# Reading an antibody interface on a Dialister endonuclease domain

The surface this antibody Fv covers is made of two helical stretches, the loops around them and a little of a strand, with charged, aromatic and aliphatic side chains mixed together. It belongs to an endonuclease domain-containing protein from Dialister.

Target sequence: MIKNRPPVHPLLAERARYMRSHMTPEEKHLWYDFLKTCGYKFNRQYVLGTYIVDFYSPELKLIIEVDGRQHYDEEAREYDARRTAYAESFGLTVFRITNEQIHKNFPACCTIIKDMMEERYYLILSEDRKN

Starting design: VH: QVQLVQSGAEVKKPGASVKVSCKASGYTFSSDFINWVRQAPGQGLEWMGEIDFESGAAYYDEKFQGRVTMTRDTSISTAYMELSRLRSDDTAVYYCARQKGAEPIGFDYWGQGTTVTVSS VL: DIQMTQSPSFLSASVGDRVTITCRASQSISNYVAWYQQKPEKAPKRLIYKASNLESGVPSRFSGSGSGTEFTLTISSLQPEDFATYYCQQLFYFPLTFGQGTKLEIK

Predicted structure:
């Protein structure tokens, strides 16, 4: 459970519901061919305050973003930095992958994400034992 | 400098369709929501719908549902609005406007507008 | 749909006047209101977002306030360039409805 989560904005909730039924091909590939059965629960198109994140695991406190941008200018970098800082303020970690990475090297994407998921799992388990 | 540049004015007959383009200049659309707003002569602003440029997901005002289609082409940073079965009361200036990200705080950049005239 | 009702629809004022434009929502929309200025044959320009936040580059004589159902745009000392039409917009529920506009004219 995210601590001090803002109330879900009704507009964002409606956008998120629509996005879940209209996922991009790259999001579908990642979801159906890996995340859905990876051993950890992921929510699709999750509303976090003023943002809608692509994939979120409550257990791992992990966000995975699929970036479809062909250009990555300064405005895009600043936007992503604000999104990351906002998510981190709730104790979440953000990992971003591109459509191109999914297309050209999907097995490597899955390996990296799996390693990250296991690292996150053991870190969180360690924190819980400290009381 | 950041601009939204729209296609030129159109004159159409009732029953036809129009497709208006909106291209980012000076930056590239990415996590933007592109909104379409029209304004009939002497009238106020009327929101038509939005498209999430990243995913292509679109949401339309129900009064346009079935006549409007919003699309985008990520390779050229361009959004499109197509309105079909035109009638004389569709005569208006059509604007594209962007909202950066999902936060619903309104539109910070607007296109110059595209005049669409529907007459017999 | 949320109706946004602006008042007044027309306002005649002199340079230097304090002007207040009101927008009322048909149901609570929290603070999700934007205000726009539109000059003849120009696209609208955002002045205020989230009811009270001033857009960068907008003169400080403009201010916004309100929450829930009632919102105001205030111009503290009217300048010649402020004669325009002003719109509020709600961004809490689809469709993202605008008020009908307030035309501010020189007296």
């Amino acid at each position: 459970m995210i601590k001090n989560r803002p109330p879900v904005h009704p507009l964002l909730a409606e956008r998120a519901r629509y996005m879940r039924s209209h996922m991009t091909p790259e999001e579908k590939h990642l979801w159906y061919d890996f995340l859905k059965t990876c051993g950890y629960k992921f929510n699709r198109q999750y509303v976090l305050g003023t943002y809608i994140v692509d994939f979120y695991s409550p257990e791992l406190k992990l966000i995975i973003e699929v970036d479809g941008r062909q250009h990555y200018d300064e405005e895009a970098r600043e936007y992503d930095a604000r999104r990351t800082a906002y998510a981190e303020s709730f104790g979440l970690t953000v990992f971003r992958i591109t459509n191109e990475q999914i297309h050209k090297n999907f097995p490597a994407c899955c390996t990296i994400i799996k390693d990250m998921m296991e690292e996150r799992y053991y870190l969180i388990l360690s924190e819980d034992r400290k009381n | 400098q950041v601009q939204l540049v729209q296609s030129g004015a159109e004159v159409k007959k009732p029953g036809a369709s129009v497709k208006v383009s909106c291209k980012a200049s000076g930056y590239t659309f990415s996590s933007d929501f592109i909104n379409w707003v029209r304004q009939a002569p002497g009238q106020g602003l009327e929101w038509m719908g939005e498209i999430d440029f990243e995913s292509g997901a679109a949401y339309y005002d129900e009064k346009f549902q079935g006549r409007v289609t919003m699309t985008r082409d990520t390779s050229i940073s361009t959004a499109y609005m197509e309105l079909s079965r035109l009638r004389s009361d569709d005569t208006a200036v059509y604007y594209c406007a962007r909202q950066k990200g999902a936060e619903p705080i309104g539109f910070d950049y607007w296109g110059q507008g595209t005049t669409v005239t529907v007459s017999s | 749909d949320i109706q946004m009702t602006q008042s007044p629809s027309f306002l005649s004022a002199s340079v230097g006047d304090r002007v207040t434009i009101t927008c009322r929502a048909s149901q609570s929309i929290s603070n999700y209101v934007a205000w726009y200025q539109q000059k003849p044959e120009k696209a609208p320009k955002r002045l205020i977002y989230k009811a009270s936040n001033l857009e960068s580059g907008v003169p400080s004589r403009f201010s916004g306030s309100g929450s829930g159902t009632e919102f105001t745009l205030t111009i503290s000392s009217l300048q010649p360039e402020d004669f325009a039409t002003y719109y509020c917009q709600q961004l809490f529920y689809f469709p993202l409805t605008f008020g009908q506009g307030t035309k501010l004219e020189i007296k």

Every structure here is predicted, and every effect on binding comes from a model's assessment of the interface, not from experiment. Numbering is sequential along each chain. Binder residues carry VH or VL, and all others are the target's. Each round mutates the template, the best design so far.

## VH Ser31Asp

In CDR-H1, VH Ser31 rests against Tyr79. What happens when it becomes a negatively charged aspartate?

The modelled interface improves, and this variant becomes the template. VH Asp31 keeps the Tyr79 contact and forms a salt bridge with Arg69, while VH Ala57 gains contact with His22. The new charge pair probably outweighs repulsion from nearby Asp80.

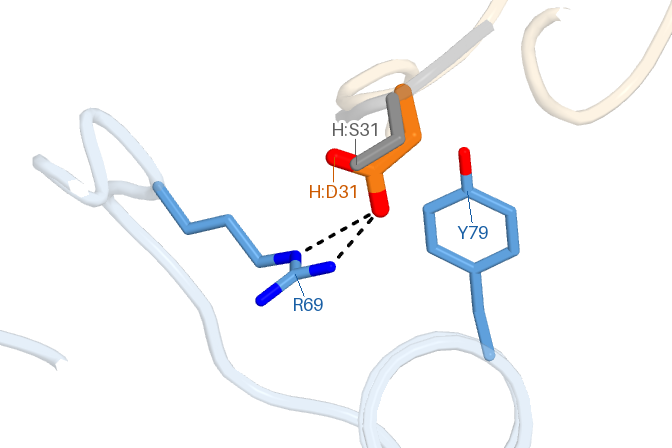
VH Ser31Asp, with the old side chain in gray, the new one in orange, and target residues Arg69 and Tyr79 in blue. Throughout, dashed lines are the polar contacts of just the one model drawn; only those that persist from model to model count as bonds in the text.

## VH Lys100Arg and VL Phe94Ile

VH Lys100 in CDR-H3 touches Glu75, and VL Phe94 in CDR-L3 lies across Leu11, Glu14 and Arg15. Can arginine and isoleucine stand in for them?

The pair scores far below the template, and the model cannot place the binder with confidence. Charge and hydrophobicity are preserved, so shape may be the problem, at either position.

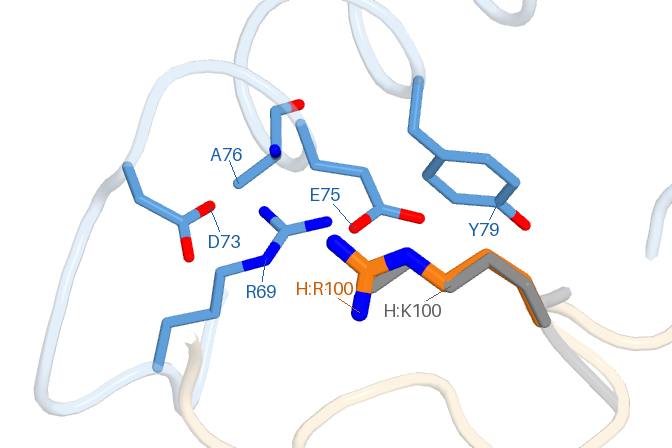
VH Lys100Arg with Arg69, Glu75 and Tyr79.

## VH Ser30Phe and VL Phe94Tyr

VH Ser30 in CDR-H1 meets Arg69, while VL Phe94 covers Leu11, Glu14 and Arg15. What follows from adding a ring to the first and a hydroxyl to the second?

Together they are expected to reduce affinity. VH Phe30 spreads over Asp67, Gly68 and Arg69, but VL Tyr94 loses Arg15. That loss may matter, though the two effects cannot be separated.

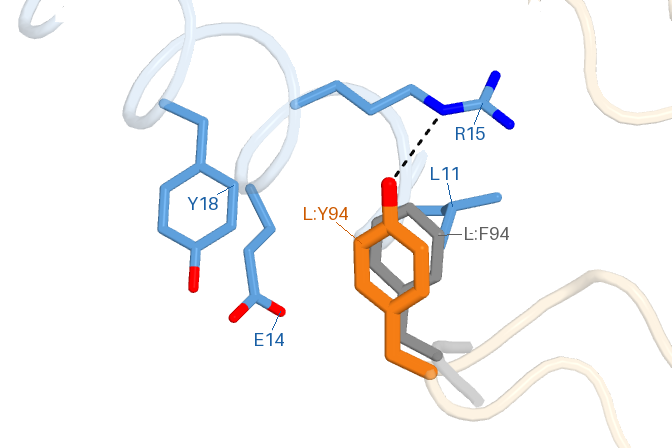
VL Phe94Tyr with Leu11, Glu14, Arg15 and Tyr18.

## VH Ala57Phe and VL Asn31Ser

VH Ala57 in CDR-H2 sits against Tyr18 and His22, whereas VL Asn31 in CDR-L1 has no lasting target contact. How do phenylalanine and serine fare in their places?

The modelled interface deteriorates. VH Phe57 touches only Tyr18, and VL Ser31 remains unengaged. The added bulk is the likelier cause, but this round does not isolate it.

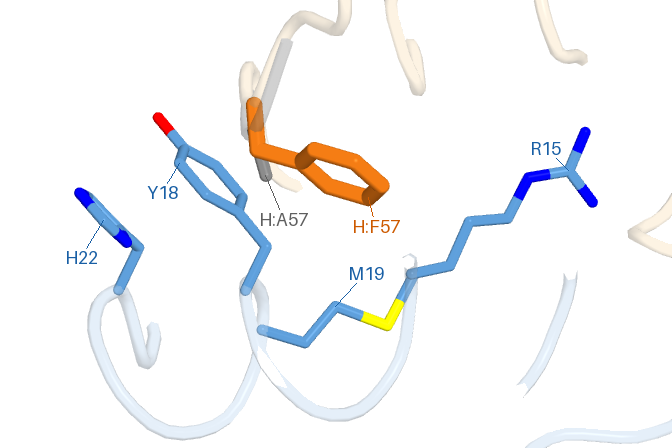
VH Ala57Phe with Arg15, Tyr18, Met19 and His22.

## VH Ala57Asp

Would aspartate, smaller than phenylalanine and charged, suit the place VH Ala57 holds beside Tyr18 and His22?

This mutation is expected to reduce affinity sharply, and no reliable binding arrangement emerges. Burying a carboxylate here probably costs more in lost hydration than its neighbours repay.

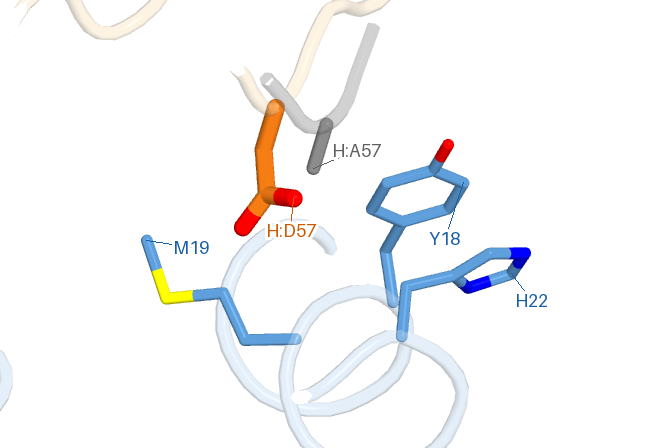
VH Ala57Asp with Tyr18, Met19 and His22.

## VH Ala58Asn and VH Pro104Met

VH Ala58 in CDR-H2 only grazes Tyr18, while VH Pro104 in CDR-H3 nestles against His9 and Leu11. What do asparagine and methionine do here?

The variant scores far below the template, leaving the binder's placement uncertain. Proline's rigidity may help shape CDR-H3, although the asparagine could also be responsible.

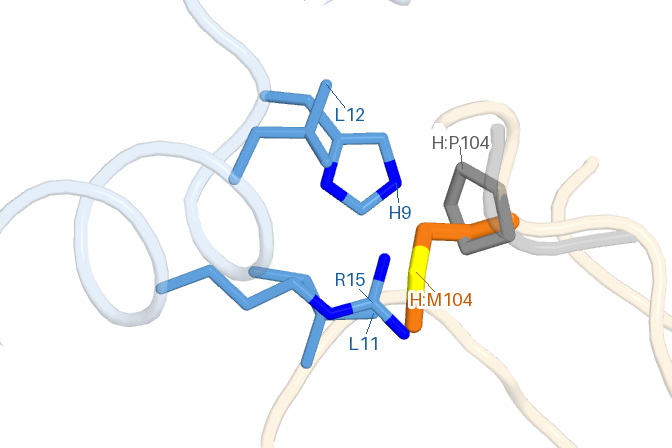
VH Pro104Met laid onto the template's pose, with His9, Leu11, Leu12 and Arg15.

## VH Glu50Gln

VH Glu50 in CDR-H2 forms a salt bridge with Arg15. Does glutamine, similar in shape but neutral, serve as well?

The modelled interface deteriorates greatly. VH Gln50 makes no consistent target contact. In addition, VH Ala57 loses His22, VH Tyr59 loses Tyr18, and the VH Ala102 backbone loses its hydrogen bond to Arg15. The charge pair seems to organize the surrounding patch.

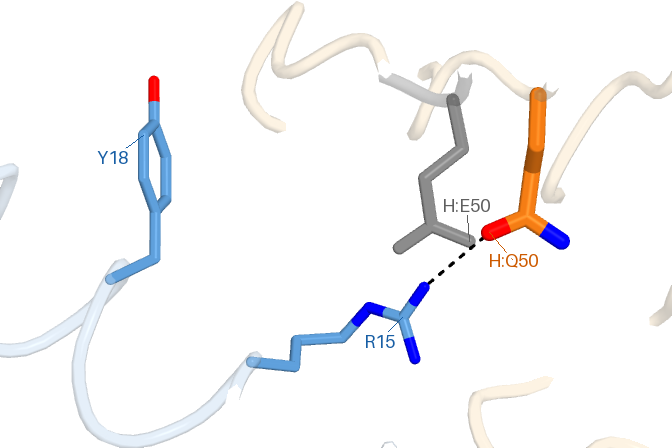
VH Glu50Gln with Arg15 and Tyr18.

## VH Glu103Leu

VH Glu103 in CDR-H3 leans on Thr50, and their backbones share a hydrogen bond. How does a hydrophobic leucine compare?

It scores far below the template. VH Leu103 still touches Thr50, but the hydrogen bond is gone. The side chain may influence how the loop presents its backbone.

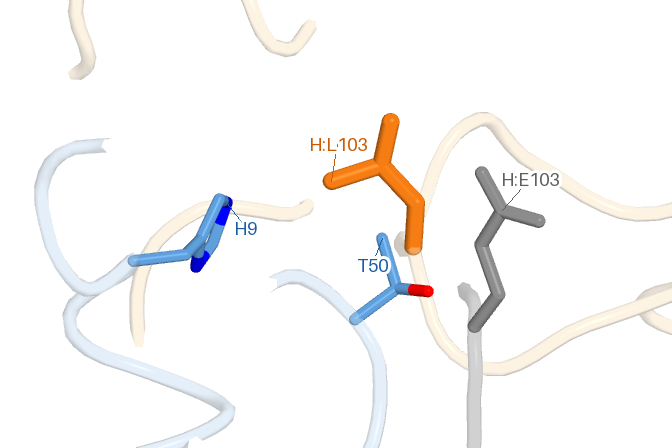
VH Glu103Leu with His9 and Thr50.

## VL Phe92Tyr

VL Phe92 in CDR-L3 lies on His9 and Pro10 and hydrogen-bonds to Leu11, backbone to backbone. What does a hydroxyl on its ring change?

The mutation is expected to enhance affinity and joins the template. VL Tyr92 keeps the same contacts, and framework residue VH Thr74 gains a hydrogen bond to Gln70. The local contacts do not explain the gain.

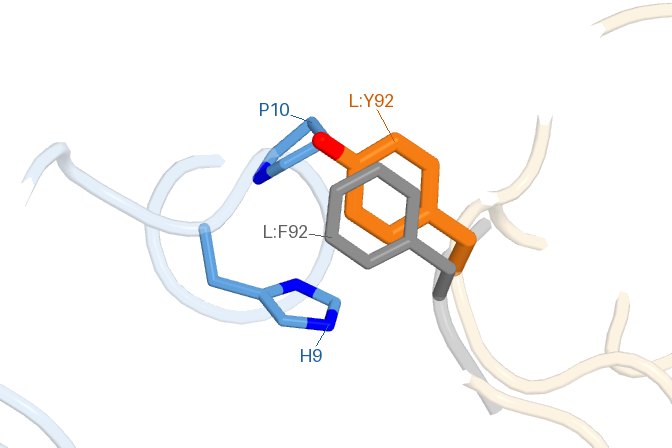
VL Phe92Tyr with His9 and Pro10.

## VH Phe33Gln

The ring of VH Phe33 in CDR-H1 rests against Arg15. Is polar glutamine a suitable partner for that arginine?

The modelled interface deteriorates markedly. VH Gln33 still touches Arg15, and the VL Leu91 backbone gains a hydrogen bond to His9. However, VH Thr28 leaves His71, VH Asp31 loses its salt bridge, and VH Glu54 loses a hydrogen bond to Gly68. The ring may brace these VH loops.

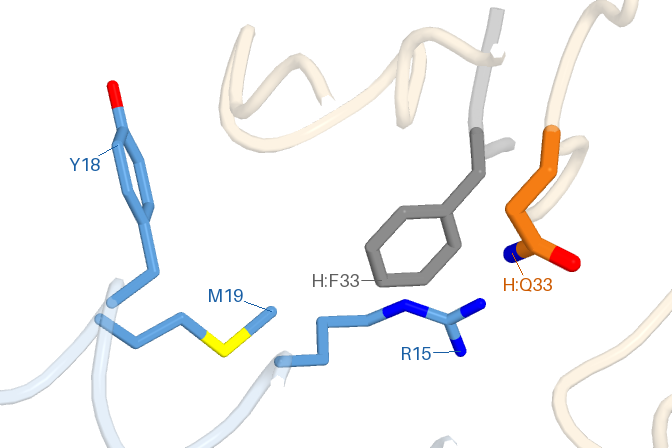
VH Phe33Gln with Arg15, Tyr18 and Met19.

## VH Ser55Leu

VH Ser55 in CDR-H2 just brushes His22 and Thr24. What comes of extending it to leucine?

The change is expected to reduce affinity greatly. VH Leu55 reaches Met19, but VH Thr28, VH Ser30 and VH Glu54 lose their respective interactions with His71, Arg69 and Gly68. Making room for leucine may shift the binder off that target loop.

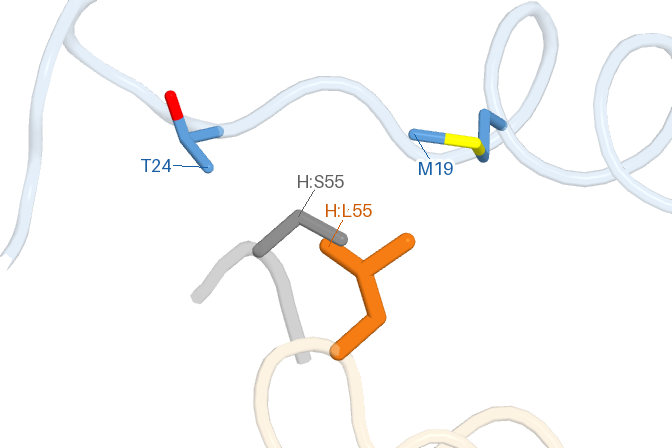
VH Ser55Leu with Met19 and Thr24.

## VH Glu50Phe

In the current template, VH Glu50 pairs with Arg15 and hydrogen-bonds to Tyr18. Could a phenylalanine ring stack with them instead?

This variant scores far below the template and yields no dependable complex. As with glutamine, the missing negative charge is a likely cause, perhaps compounded here by bulk.

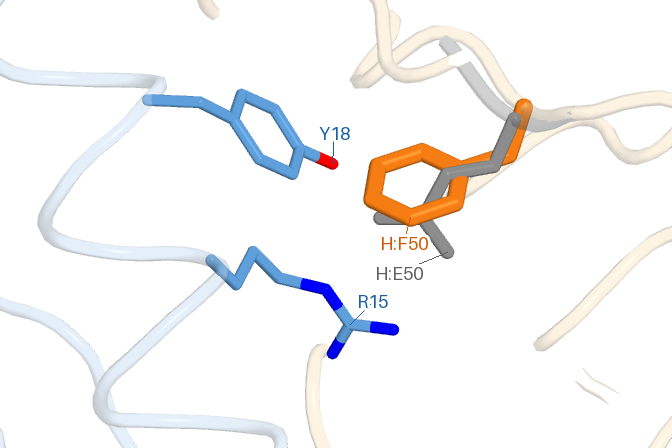
VH Glu50Phe laid onto the template's pose, with Arg15 and Tyr18.

## VH Ala102Trp

VH Ala102 in CDR-H3 touches Ile52, and its backbone hydrogen-bonds to Arg15. What does a much larger tryptophan bring?

The modelled interface deteriorates severely. VH Trp102 keeps the hydrogen bond and contacts Arg15, Met19, Tyr51 and Ile52. VH Gln99 gains a hydrogen bond to Arg15, while VH Thr74 loses its bond to Gln70. These contacts hardly explain so large a drop, though crowding might.

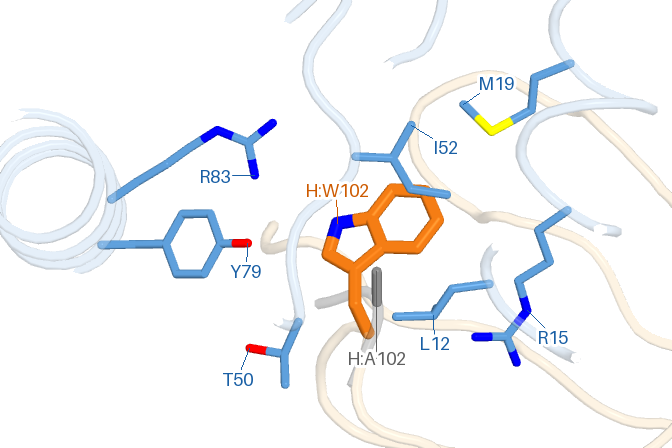
VH Ala102Trp with Arg15, Met19, Ile52 and Tyr79.

## VH Glu54Ile and VH Lys100Phe

VH Glu54 in CDR-H2 hydrogen-bonds to the Gly68 backbone and lies near the like-charged Asp67. VH Lys100 forms a salt bridge with Glu75. What if they become isoleucine and phenylalanine?

The pair scores above the template, and both mutations are carried forward. VH Ile54 rests on Gly68, and VH Phe100 on Glu75 and Tyr79. The VH Ala102 backbone gains a hydrogen bond to Tyr79, and VH Pro104 reaches Leu12. Relieved repulsion and aromatic packing are both plausible reasons, but neither mutation is tested alone.

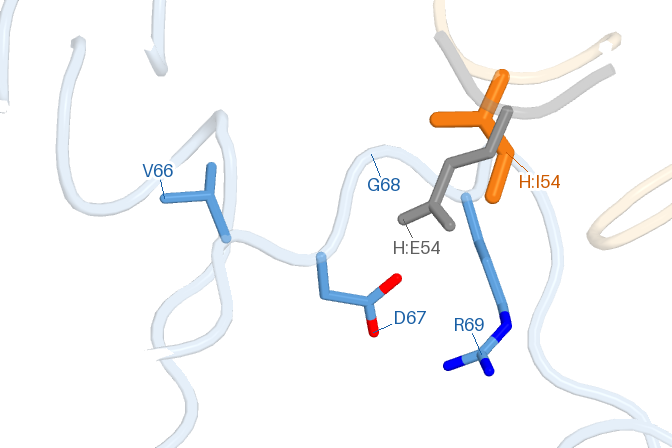
VH Glu54Ile with Asp67, Gly68 and Arg69.

## VH Thr28Ser

VH Thr28 in CDR-H1 touches His71. Does trimming it to serine matter?

The variant scores about level with the template, which is retained. VH Ser28 still meets His71, so the methyl group appears dispensable.

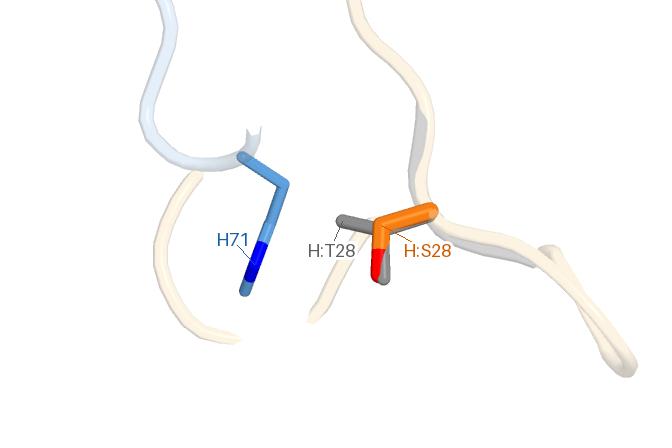
VH Thr28Ser with His71.

## VL Phe94Leu

VL Phe94 now spans Leu11, Glu14, Arg15 and Tyr18. How does leucine do in the ring's place?

Predicted affinity is essentially unchanged, and the template keeps phenylalanine. VL Leu94 touches only Leu11 and Glu14, and VL Leu96 loses Leu11, but VH Glu103 gains a backbone hydrogen bond with Thr50. These changes may offset one another. Losing Arg15 contact here is evidently tolerable, which weakens that explanation for the earlier tyrosine variant.

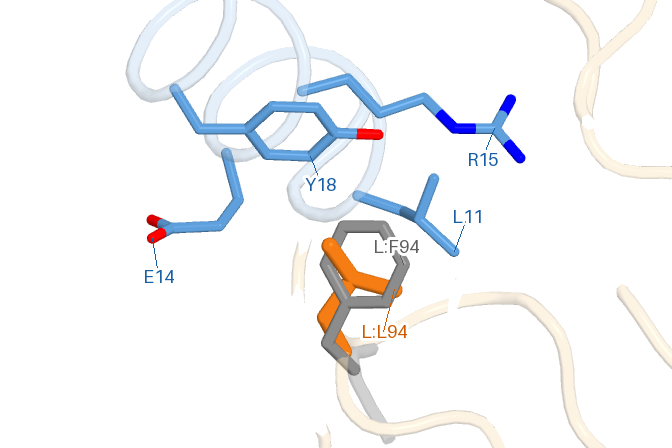
VL Phe94Leu with Leu11, Glu14, Arg15 and Tyr18.

## VH Ala57Phe

VH Ala57 now contacts Tyr18, Met19 and His22. What does phenylalanine do without an accompanying mutation?

It scores below the template. VH Phe57 keeps Tyr18 and His22 and trades Met19 for Met23. Tyr18 loses its hydrogen bond with VH Glu50 and its contact with VH Tyr59, while VH Ala102 leaves Ile52. Together with the aspartate result, this suggests a site suited to a small, uncharged side chain.

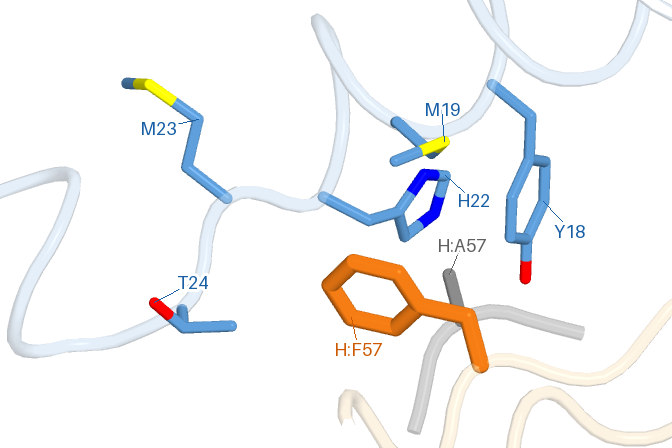
VH Ala57Phe with Tyr18, Met19, His22 and Met23.

## What this target wants from a binder

The best design carries VH Ser31Asp, VH Glu54Ile, VH Lys100Phe and VL Phe92Tyr. It scores far above the start, and its interface is predicted with confidence.

Final design: VH: QVQLVQSGAEVKKPGASVKVSCKASGYTFSDDFINWVRQAPGQGLEWMGEIDFISGAAYYDEKFQGRVTMTRDTSISTAYMELSRLRSDDTAVYYCARQFGAEPIGFDYWGQGTTVTVSS VL: DIQMTQSPSFLSASVGDRVTITCRASQSISNYVAWYQQKPEKAPKRLIYKASNLESGVPSRFSGSGSGTEFTLTISSLQPEDFATYYCQQLYYFPLTFGQGTKLEIK

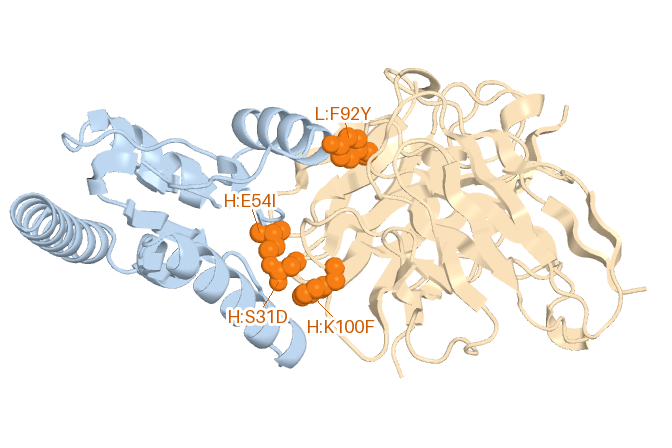
The whole final complex, with the target in pale blue, the binder in pale orange and the side chains that differ from the start as orange spheres.

Around Arg15 and Tyr18, the predictions favor a negatively charged VH Glu50, an aromatic VH Phe33, and the small side chains of VH Ala57 and VH Ala102. Over His9 through Leu12, they favor the ring of VL Tyr92, probably supported by VH Pro104, with VL Phe94 or a leucine in its place. Beside Thr50, VH Glu103 is preferred to leucine.

Across the rest of the site, the predictions favor an acidic VH Asp31 facing Arg69 and, as a pair, hydrophobic VH Ile54 near Asp67 and Gly68 with aromatic VH Phe100 against Glu75 and Tyr79. Either threonine or serine can meet His71.

They argue against neutralizing VH Glu50, removing the ring of VH Phe33, putting an acid in place of VH Ala57, or adding bulk at VH Ser55, VH Ala57 or VH Ala102. At those small residues, the extra contacts a larger side chain makes come with losses elsewhere in the modelled interface.